# Side-chain swaps in a minibinder against Expansin-B6

The starting design was an 86-residue minibinder that lay against the strands of its target, the expansin-like EG45 domain of Expansin-B6 from Arabidopsis thaliana.

Target sequence: GGACGFAVANPPLYGMVSAGGPSVFNNGIGCGTCFQILCNGHPACSRRPITVTITDECPGGPCASEPAHFDLSGKAMGALARPGQGDRLRSAGVLRVYYIRVECLYRRT

Starting design: NPDDQDEEDLLIKDNSGNIYRVHLRNEGDTYRIIEQSKDFPKKYANKTLEYIDFPDGKLYAVIEGKVFETLMKPVEVDSFPSLDSQ

Structure prediction before any mutation:
């Protein structure tokens, strides 16, 4: 699945995925890297940080924004929201949020 | 263990430039510091943390009234349904 060739269909762990723009995807070097994302400013945001794994490329258009751009999966976008509020975030268009590169720590239990 | 999904690491910086790692547990509407780097001030151990936006574009963390800078950077995101299932 996706440009990175990962088994994104490994759903118990990883519907929490994102495409990255060129600065993030970095010609494939960004594949498998993890980022913590946090939305604080929108009323529908839970203010809980989430972690996503880069599994795909979004090469052009708004995705080429500097210094970074992320196209979050629908599941990841929903996880930024308060319970029942995911559609408000998905329908808001582009959101301004916060990010940082983090170590991938996958939960097994 | 469902509680493992409610835990995250966060890097914060004080006004002297010291960087600390704090491990947070979500306790509903607040976050609790449950583990921290060795040099983090003990008076903030097990205290709650809140995030605050500032107009400078940075995200800050407030613990017992003290402001720390998170190392998080601003970014724009969009929602894109996974194409792997299509």
């Amino acid at each position: 699945g996706g440009a990175c060739g990962f088994a994104v269909a490994n759903p118990p762990l990883y519907g929490m995925v994102s495409a990255g723009g060129p600065s993030v995807f970095n010609n494939g070097i960004g594949c498998g890297t993890c980022f913590q994302i946090l939305c604080n400013g929108h009323p529908a945001c839970s203010r809980r940080p989430i972690t996503v794994t880069i599994t795909d490329e979004c090469p052009g258009g708004p995705c080429a924004s500097e210094p970074a751009h992320f196209d979050l999966s629908g599941k990841a976008m929903g996880a930024l929201a308060r319970p029942g509020q995911g559609d408000r975030l998905r329908s808001a268009g582009v959101l301004r949020v916060y990010y940082i590169r983090v170590e991938c720590l996958y939960r097994r239990t | 263990n469902p509680d493992d999904q409610d835990e995250e690491d966060l890097l914060i910086k004080d006004n002297s430039g010291n960087i600390y790692r704090v491990h947070l547990r979500n306790e509903g509407d607040t976050y609790r510091i449950i583990e921290q780097s060795k040099d983090f001030p003990k008076k903030y151990a097990n205290k709650t943390l809140e995030y605050i936006d500032f107009p400078d574009g940075k995200l800050y963390a407030v613990i017992e009234g003290k402001v720390f800078e998170t190392l998080m950077k601003p970014v724009e995101v969009d929602s894109f349904p996974s194409l792997d299932s299509q």

The binder's seventh strand made backbone hydrogen bonds with target Leu95, Val97 and Tyr99, and also with target Phe70. Binder Tyr51, Asp53, Leu59 and Met72 covered a patch around target Leu38, Asn40 and Tyr98, while the binder's N-terminal stretch ran past target Arg48 and Pro49.

All structures and effects on binding described here were predicted by computer, with none measured at the bench. Each mutant was built on the running best, initially the starting design, and compared with it.

## V75M and V77K

Both binder valines sat in the seventh strand, Val75 against target Ala68, Phe70, Val97 and Tyr99, and Val77 against target Phe70, Leu72 and Val97.

Predicted affinity was lower, and the starting design stayed. The mutant could not be placed reliably on the target. A longer side chain or a charge may have fitted this hydrophobic surface poorly, but the swaps were not tested separately.

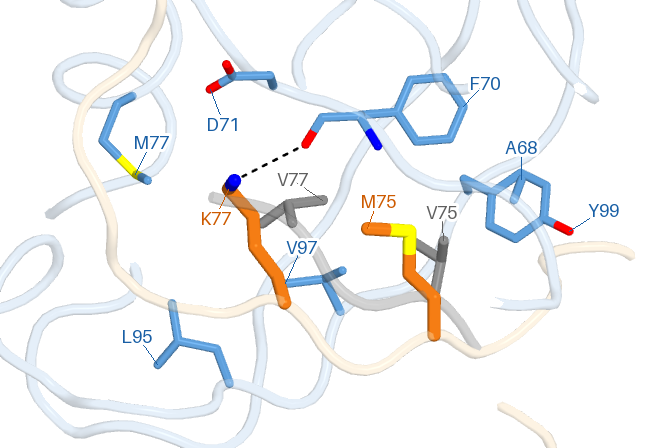
V75M and V77K, with old side chains in gray, new ones in orange, and target residues including Phe70, Val97 and Tyr99 in blue. The close-ups each come from a single predicted structure, whose polar contacts are dashed; only those that persist from model to model count as bonds in the text.

## D4Q and D78S

Binder Asp4, in the N-terminal loop, only grazed target Arg107 and Thr109. Binder Asp78, in the seventh strand, paired with the backbone of target Phe70 but sat near the like charge of target Asp71.

Predicted affinity was far higher, and both swaps entered the running best. Ser78 hydrogen-bonded to target His69 and Asp71 and paired with the backbone of target Phe70 and Leu72. Gln4 lay against target Arg48 and bonded to the backbone of target Ala79 and Ala81. The binder shifted, and its Asp3 gained a salt bridge to target Lys75. Relief of charge repulsion plausibly helped, although either swap could have contributed.

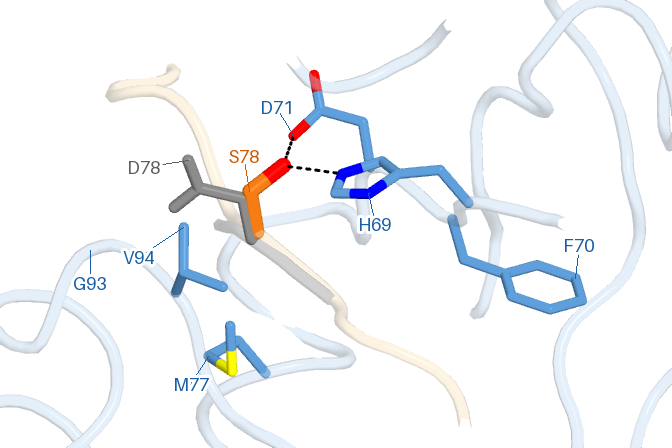
D78S beside target His69, Phe70 and Asp71.

## F80N

Binder Phe80, in the loop after the seventh strand, rested on target Asp71.

This swap gave higher predicted affinity and was carried forward. Asn80 hydrogen-bonded to that aspartate and paired with the backbone of target Leu72, while binder Leu83 settled onto target Ser18, Ala19 and Ser73. An amide can donate a hydrogen bond to a carboxylate, which probably made it a better neighbour than a phenyl ring.

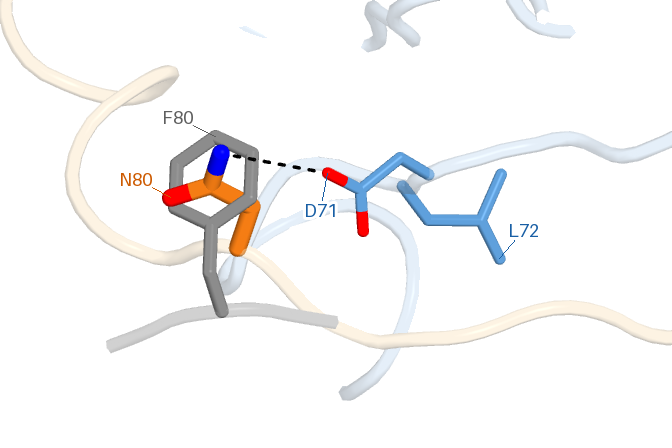
F80N with target Asp71 and Leu72.

## E8F and D53S

Glu8, in the binder's first strand, touched target Pro49. Asp53, in its fourth, lay against target Asn40 and Tyr98 and hydrogen-bonded to both.

Predicted affinity hardly moved, so neither swap was kept. Phe8 still touched the proline, and Ser53 made less close contact but retained the hydrogen bonds, which may have been sufficient.

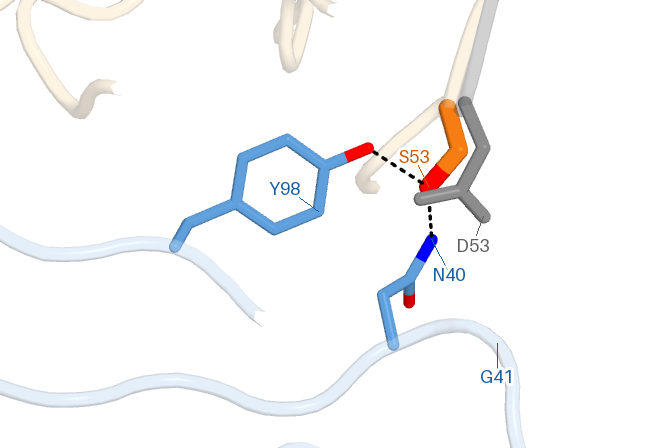
D53S near target Asn40, Gly41 and Tyr98.

## E8F and F54A

Here the swap of binder Glu8, beside target Pro49, was paired with one at fourth-strand Phe54, which had no lasting contact with the target.

The mutant roughly matched the running best in predicted affinity and was set aside. Phe8 met the same proline and Ala54 stayed clear of the target, so the interface apparently changed little.

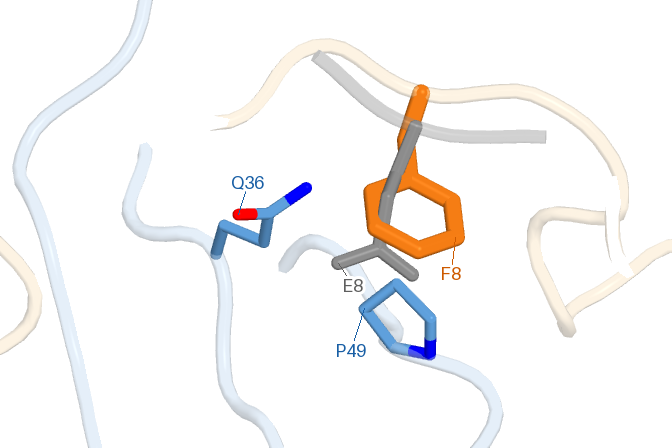
E8F next to target Gln36 and Pro49.

## D3W and Y31E

Binder Asp3, in the N-terminal loop, touched target Met16 and formed salt bridges with target Lys75 and Arg107. Tyr31, in the binder's third strand, leaned on target Arg47 and bonded to its backbone.

The pair lowered predicted affinity and was dropped. Trp3 reached target Leu13, Met16, Thr51 and Tyr106 but lacked the salt bridges, Glu31 merely brushed target Arg47 and Arg48, and binder Gln4 lost contacts. The tryptophan's new contacts seemingly could not repay these losses, though the blame could not be divided between the swaps.

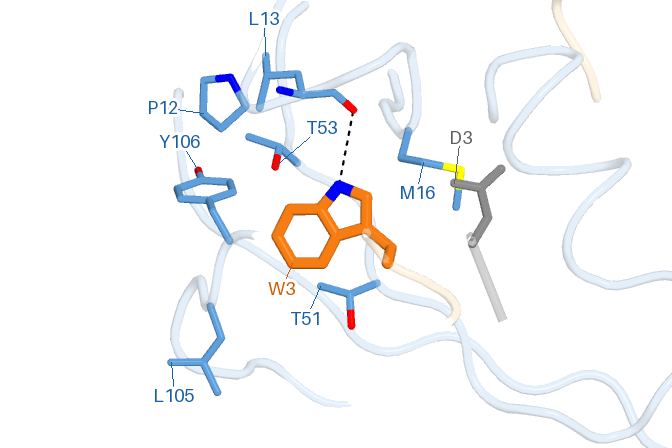
D3W among target Leu13, Met16, Thr51 and Tyr106.

## F54A

Binder Phe54, with no regular partner on the target, was now replaced alone.

Predicted affinity was essentially unchanged, and the running best stood. Alanine found no partner either, suggesting that the ring added little to the interface.

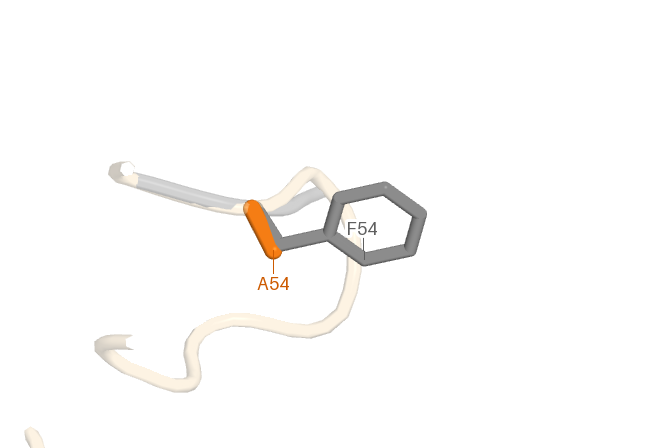
F54A, with no target residue near enough to be drawn.

## Q4S and E8F

Binder Gln4 lay against target Arg48 and hydrogen-bonded to target Ser46 and the backbone of target Ala79 and Ala81. Binder Glu8 touched target Pro49.

No clear change in predicted affinity followed, and the swaps were not retained. Ser4 kept only the arginine contact, while Phe8 stayed on the proline. The glutamine's hydrogen bonds therefore appeared dispensable, at least alongside Phe8.

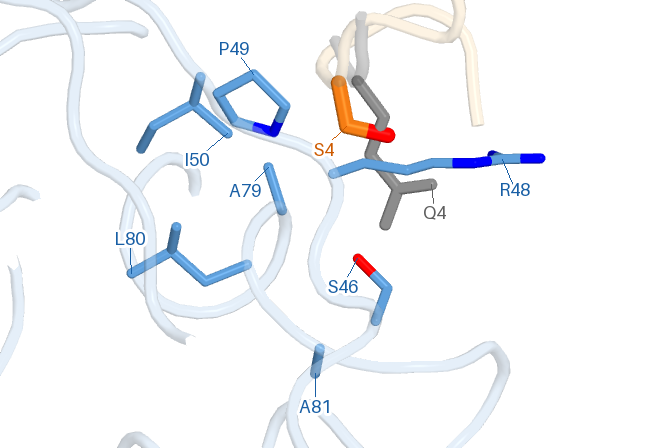
Q4S with target Ser46, Arg48, Ala79 and Ala81.

## L83E

Leu83, in the binder's C-terminal helix, nestled against target Ser18, Ala19, Asp56 and Ser73.

With glutamate there, predicted affinity was lower, so leucine stayed. Glu83 made no persistent contact, and neighbouring binder Asp84 lost its hold on target Ser73 and Gly74. A carboxylate is costly to remove from water, and target Asp56 probably repelled it as well.

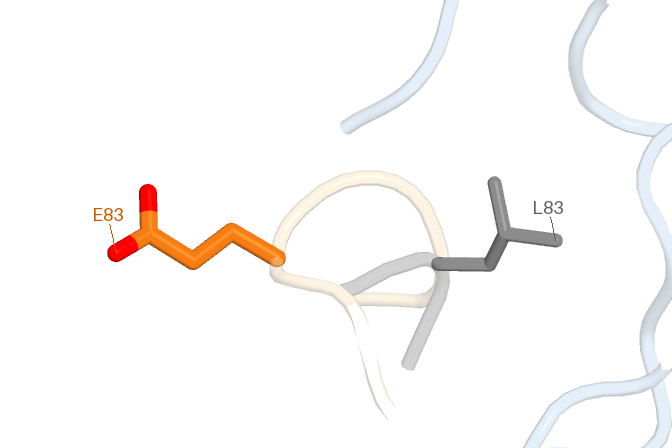
L83E, with the old binder overlaid on the new pose and no target residue close enough to show.

## E8F and Y51L

Binder Glu8 sat against target Pro49, and Tyr51, in the binder's fourth strand, against target Leu38.

Predicted affinity was higher, making this mutant the running best. Phe8 kept the proline contact, and the backbone of Leu51 hydrogen-bonded to target Asn40. Nearby, binder Asp53 gained a bond to the backbone of target Gly41, and binder Leu59 reached target Asn40. The smaller residue at position 51 may have let the strand settle more closely. E8F had brought no gain in its other pairings, but Y51L was never tried alone, so the credit belonged to the pair.

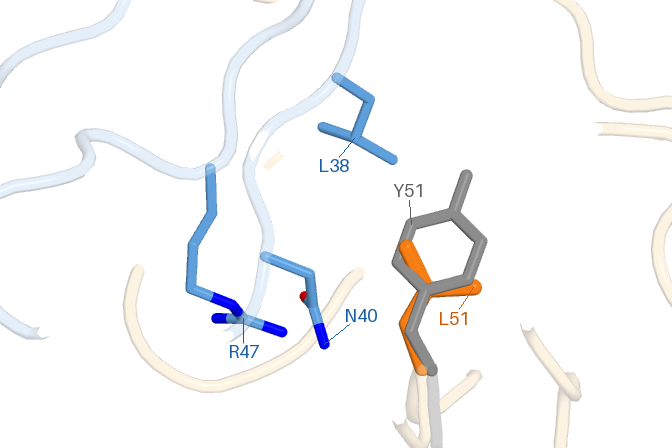
Y51L beside target Leu38, Asn40 and Arg47.

## N26P and D53T

Asn26, in the binder's second strand, bonded to the backbone of target Arg47 and touched target Arg48. Binder Asp53 hydrogen-bonded to target Asn40, Gly41 and Tyr98.

Predicted affinity stayed about level, and neither swap was adopted. Pro26 kept only target Arg48, and Thr53 only the bond to target Tyr98. New backbone bonds from binder Leu51 and Gly57 may have compensated.

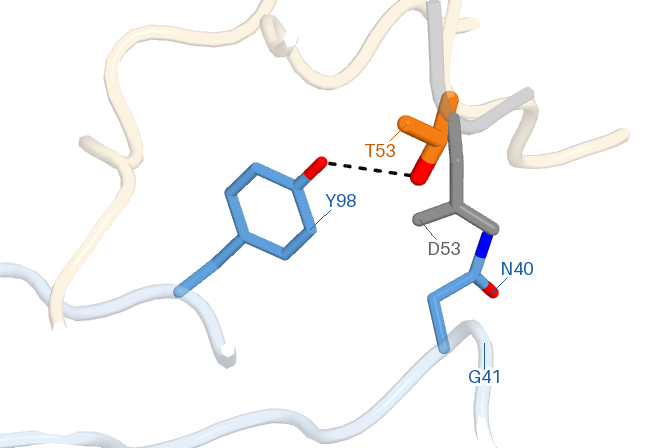
D53T with target Asn40, Gly41 and Tyr98.

## P2E and D53E

Pro2, in the binder's N-terminal loop, scarcely reached target Arg107, whereas binder Asp53 engaged target Asn40, Gly41 and Tyr98.

The result was a similar predicted affinity, leaving the running best in place. Glu2 remained peripheral. The longer Glu53 kept target Tyr98 and exchanged its other contacts for a salt bridge with target Arg96, perhaps an even trade.

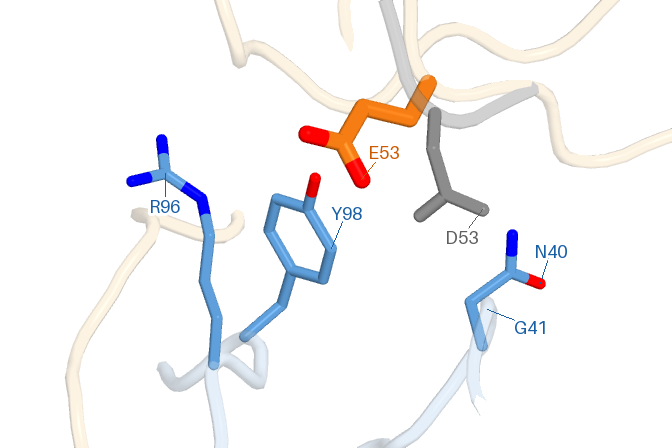
D53E near target Asn40, Arg96 and Tyr98.

## L59K and S78N

Leu59, in the binder's fifth strand, rested on target Asn40 and Tyr98. Binder Ser78 hydrogen-bonded to target His69 and Asp71 and paired with the backbone of target Phe70 and Leu72.

Predicted affinity was far lower, and the mutant was discarded. Lys59 still contacted target Asn40 and Tyr98, but Asn78 lost the serine's bonds and only skimmed target Met77 and Gly93. The larger amide may not have fitted where the backbones met, though a cost from the lysine could not be excluded.

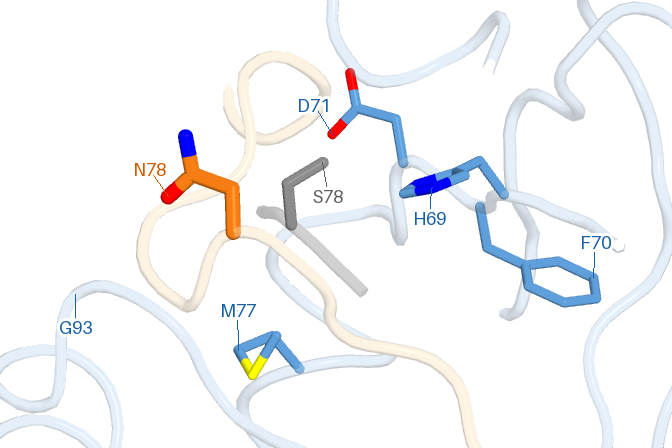
S78N with target His69, Phe70, Asp71, Met77 and Gly93.

## N26E and D29L

Binder Asn26 contacted target Arg47 and Arg48, and Asp29, in the following binder loop, bonded through its backbone to target Arg47.

These swaps left predicted affinity much the same and were not kept. Glu26 gave up its bond to target Arg47 for a salt bridge with target Arg48, possibly of similar worth. Leu29 preserved the backbone bond, which needed no particular side chain to form.

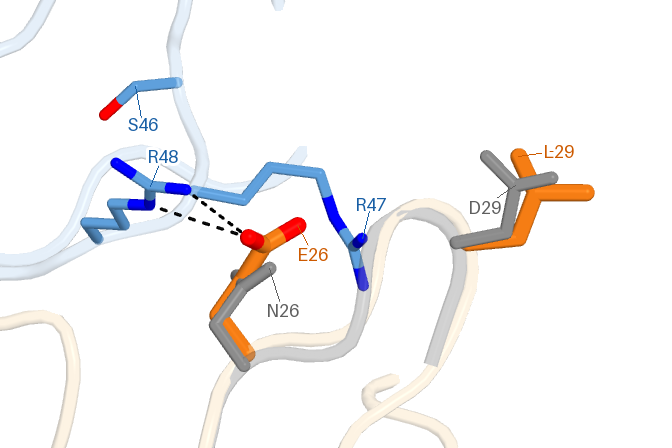
N26E and D29L alongside target Ser46, Arg47 and Arg48.

## K73I and V77T

In the binder's seventh strand, Lys73 lay against target Tyr99 and paired with its backbone. Binder Val77 sat among target Phe70, Leu72, Met77, Leu95 and Val97.

Predicted affinity was about equal, so the running best held. Ile73 reproduced the lysine's contacts. Thr77 touched less of the hydrophobic patch but added a hydrogen bond to the backbone of target Leu95. Threonine's valine-like shape likely made its hydroxyl tolerable.

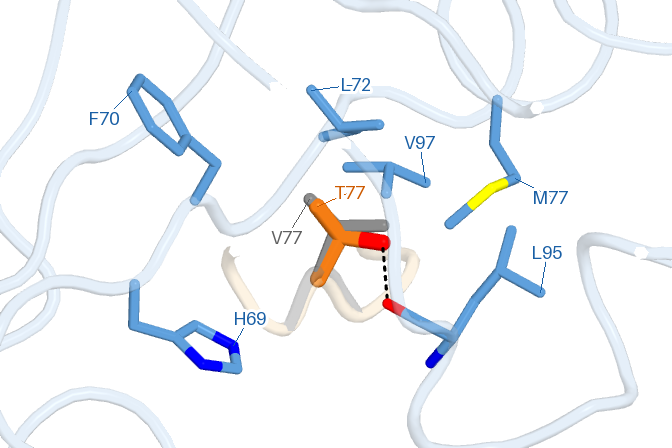
V77T amid target Phe70, Leu72, Leu95 and Val97.

## K73F

Binder Lys73, the strand partner of target Tyr99, was next swapped alone.

The swap made little difference to predicted affinity and was not carried forward. Phe73 kept both the side-chain contact and the backbone pairing, suggesting that charge mattered little here.

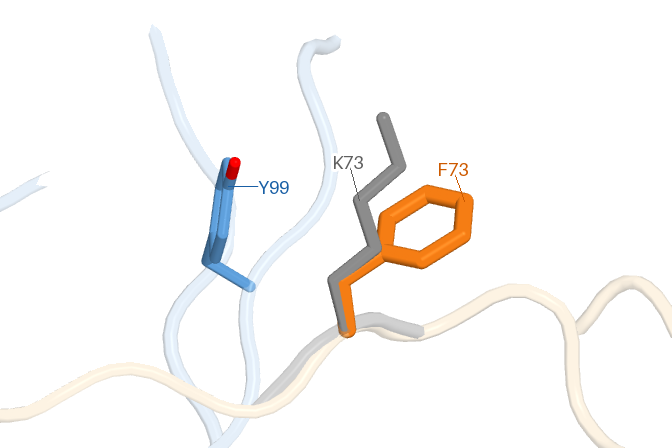
K73F beside target Tyr99.

## V77I and S79Y

Binder Val77 occupied the hydrophobic patch around target Phe70 and Leu72, and Ser79, further along the same binder strand, touched target Met77 and Arg90.

Predicted affinity was comparable, and the running best remained. Ile77 kept the valine's contacts and Tyr79 extended to target Ser73 and Gly74. However, binder Asp84 stopped resting on those same residues and binder Ser78 lost its bond to target Asp71, so gains and losses may have cancelled.

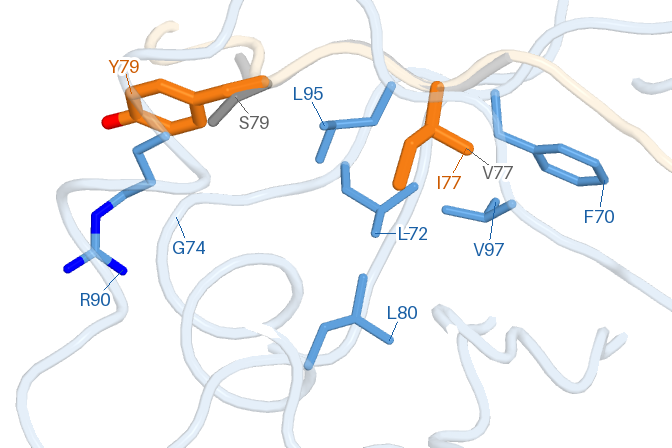
V77I and S79Y with target Phe70, Leu72, Gly74, Arg90 and Val97.

## N26Q

Binder Asn26 bonded to the backbone of target Arg47 and lay against target Arg48.

Lengthening it had no appreciable effect on predicted affinity, and asparagine stayed. Gln26 bonded to the backbone of target Ser46 instead, while binder Gly28 and Tyr31 lost contacts with target Arg47. This target loop seemed to accept several arrangements.

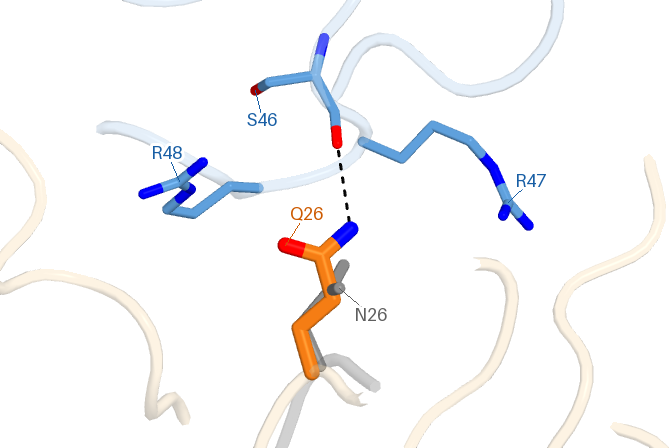
N26Q near target Ser46, Arg47 and Arg48.

## S79L

Binder Ser79, in the seventh strand, touched target Met77 and Arg90.

Predicted affinity remained about the same, and the swap was left out. Leu79 kept those contacts and added backbone pairing with target Gly93, perhaps offset by the loss of the bond between binder Ser78 and target Asp71.

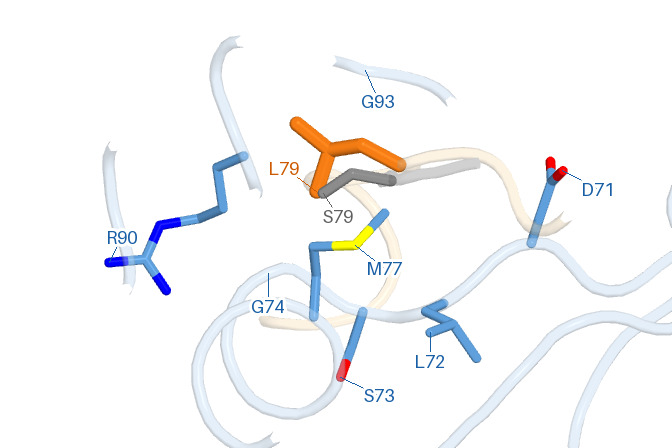
S79L with target Asp71, Met77, Arg90 and Gly93.

## The overall best and what the target wants

The overall best carried D4Q, E8F, Y51L, D78S and F80N, and its predicted affinity was far higher than that of the starting design. Its interface was modelled with confidence.

Final design: NPDQQDEFDLLIKDNSGNIYRVHLRNEGDTYRIIEQSKDFPKKYANKTLELIDFPDGKLYAVIEGKVFETLMKPVEVSSNPSLDSQ

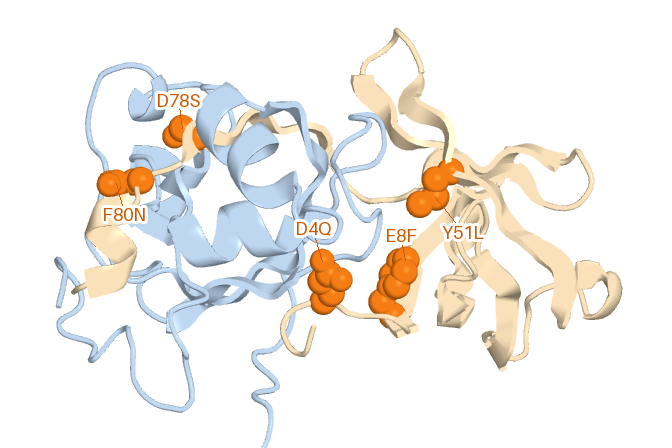
The whole final complex, with the target in pale blue, the binder in pale orange and side chains that differ from the start as orange spheres.

The predictions favored a binder strand paired with the target's backbone at Leu95, Val97 and Tyr99 and at Phe70 and Leu72. Compact, uncharged side chains suited the adjoining hydrophobic patch: valine at binder position 75, and valine, isoleucine or threonine at 77. Near target Asp71, the preference was for neutral hydrogen-bonding residues, serine at binder position 78 and asparagine at 80.

Beyond that strand, the predictions favored nonpolar Leu83 in the binder's helix, binder Phe8 and Leu51 as a pair, and keeping binder Asp3 and Tyr31 beside the target's basic residues. Binder position 53 accepted several polar side chains, all of which bonded to target Tyr98. Binder positions 2, 26, 29, 54, 73 and 79 tolerated the swaps tried, and extra contacts there brought no predicted gain.

The clearest thing to avoid was an acid at binder position 83. Paired swaps also argued, less directly, against aspartate or asparagine at binder position 78, against methionine at 75 combined with lysine at 77, and against tryptophan at 3 combined with glutamate at 31.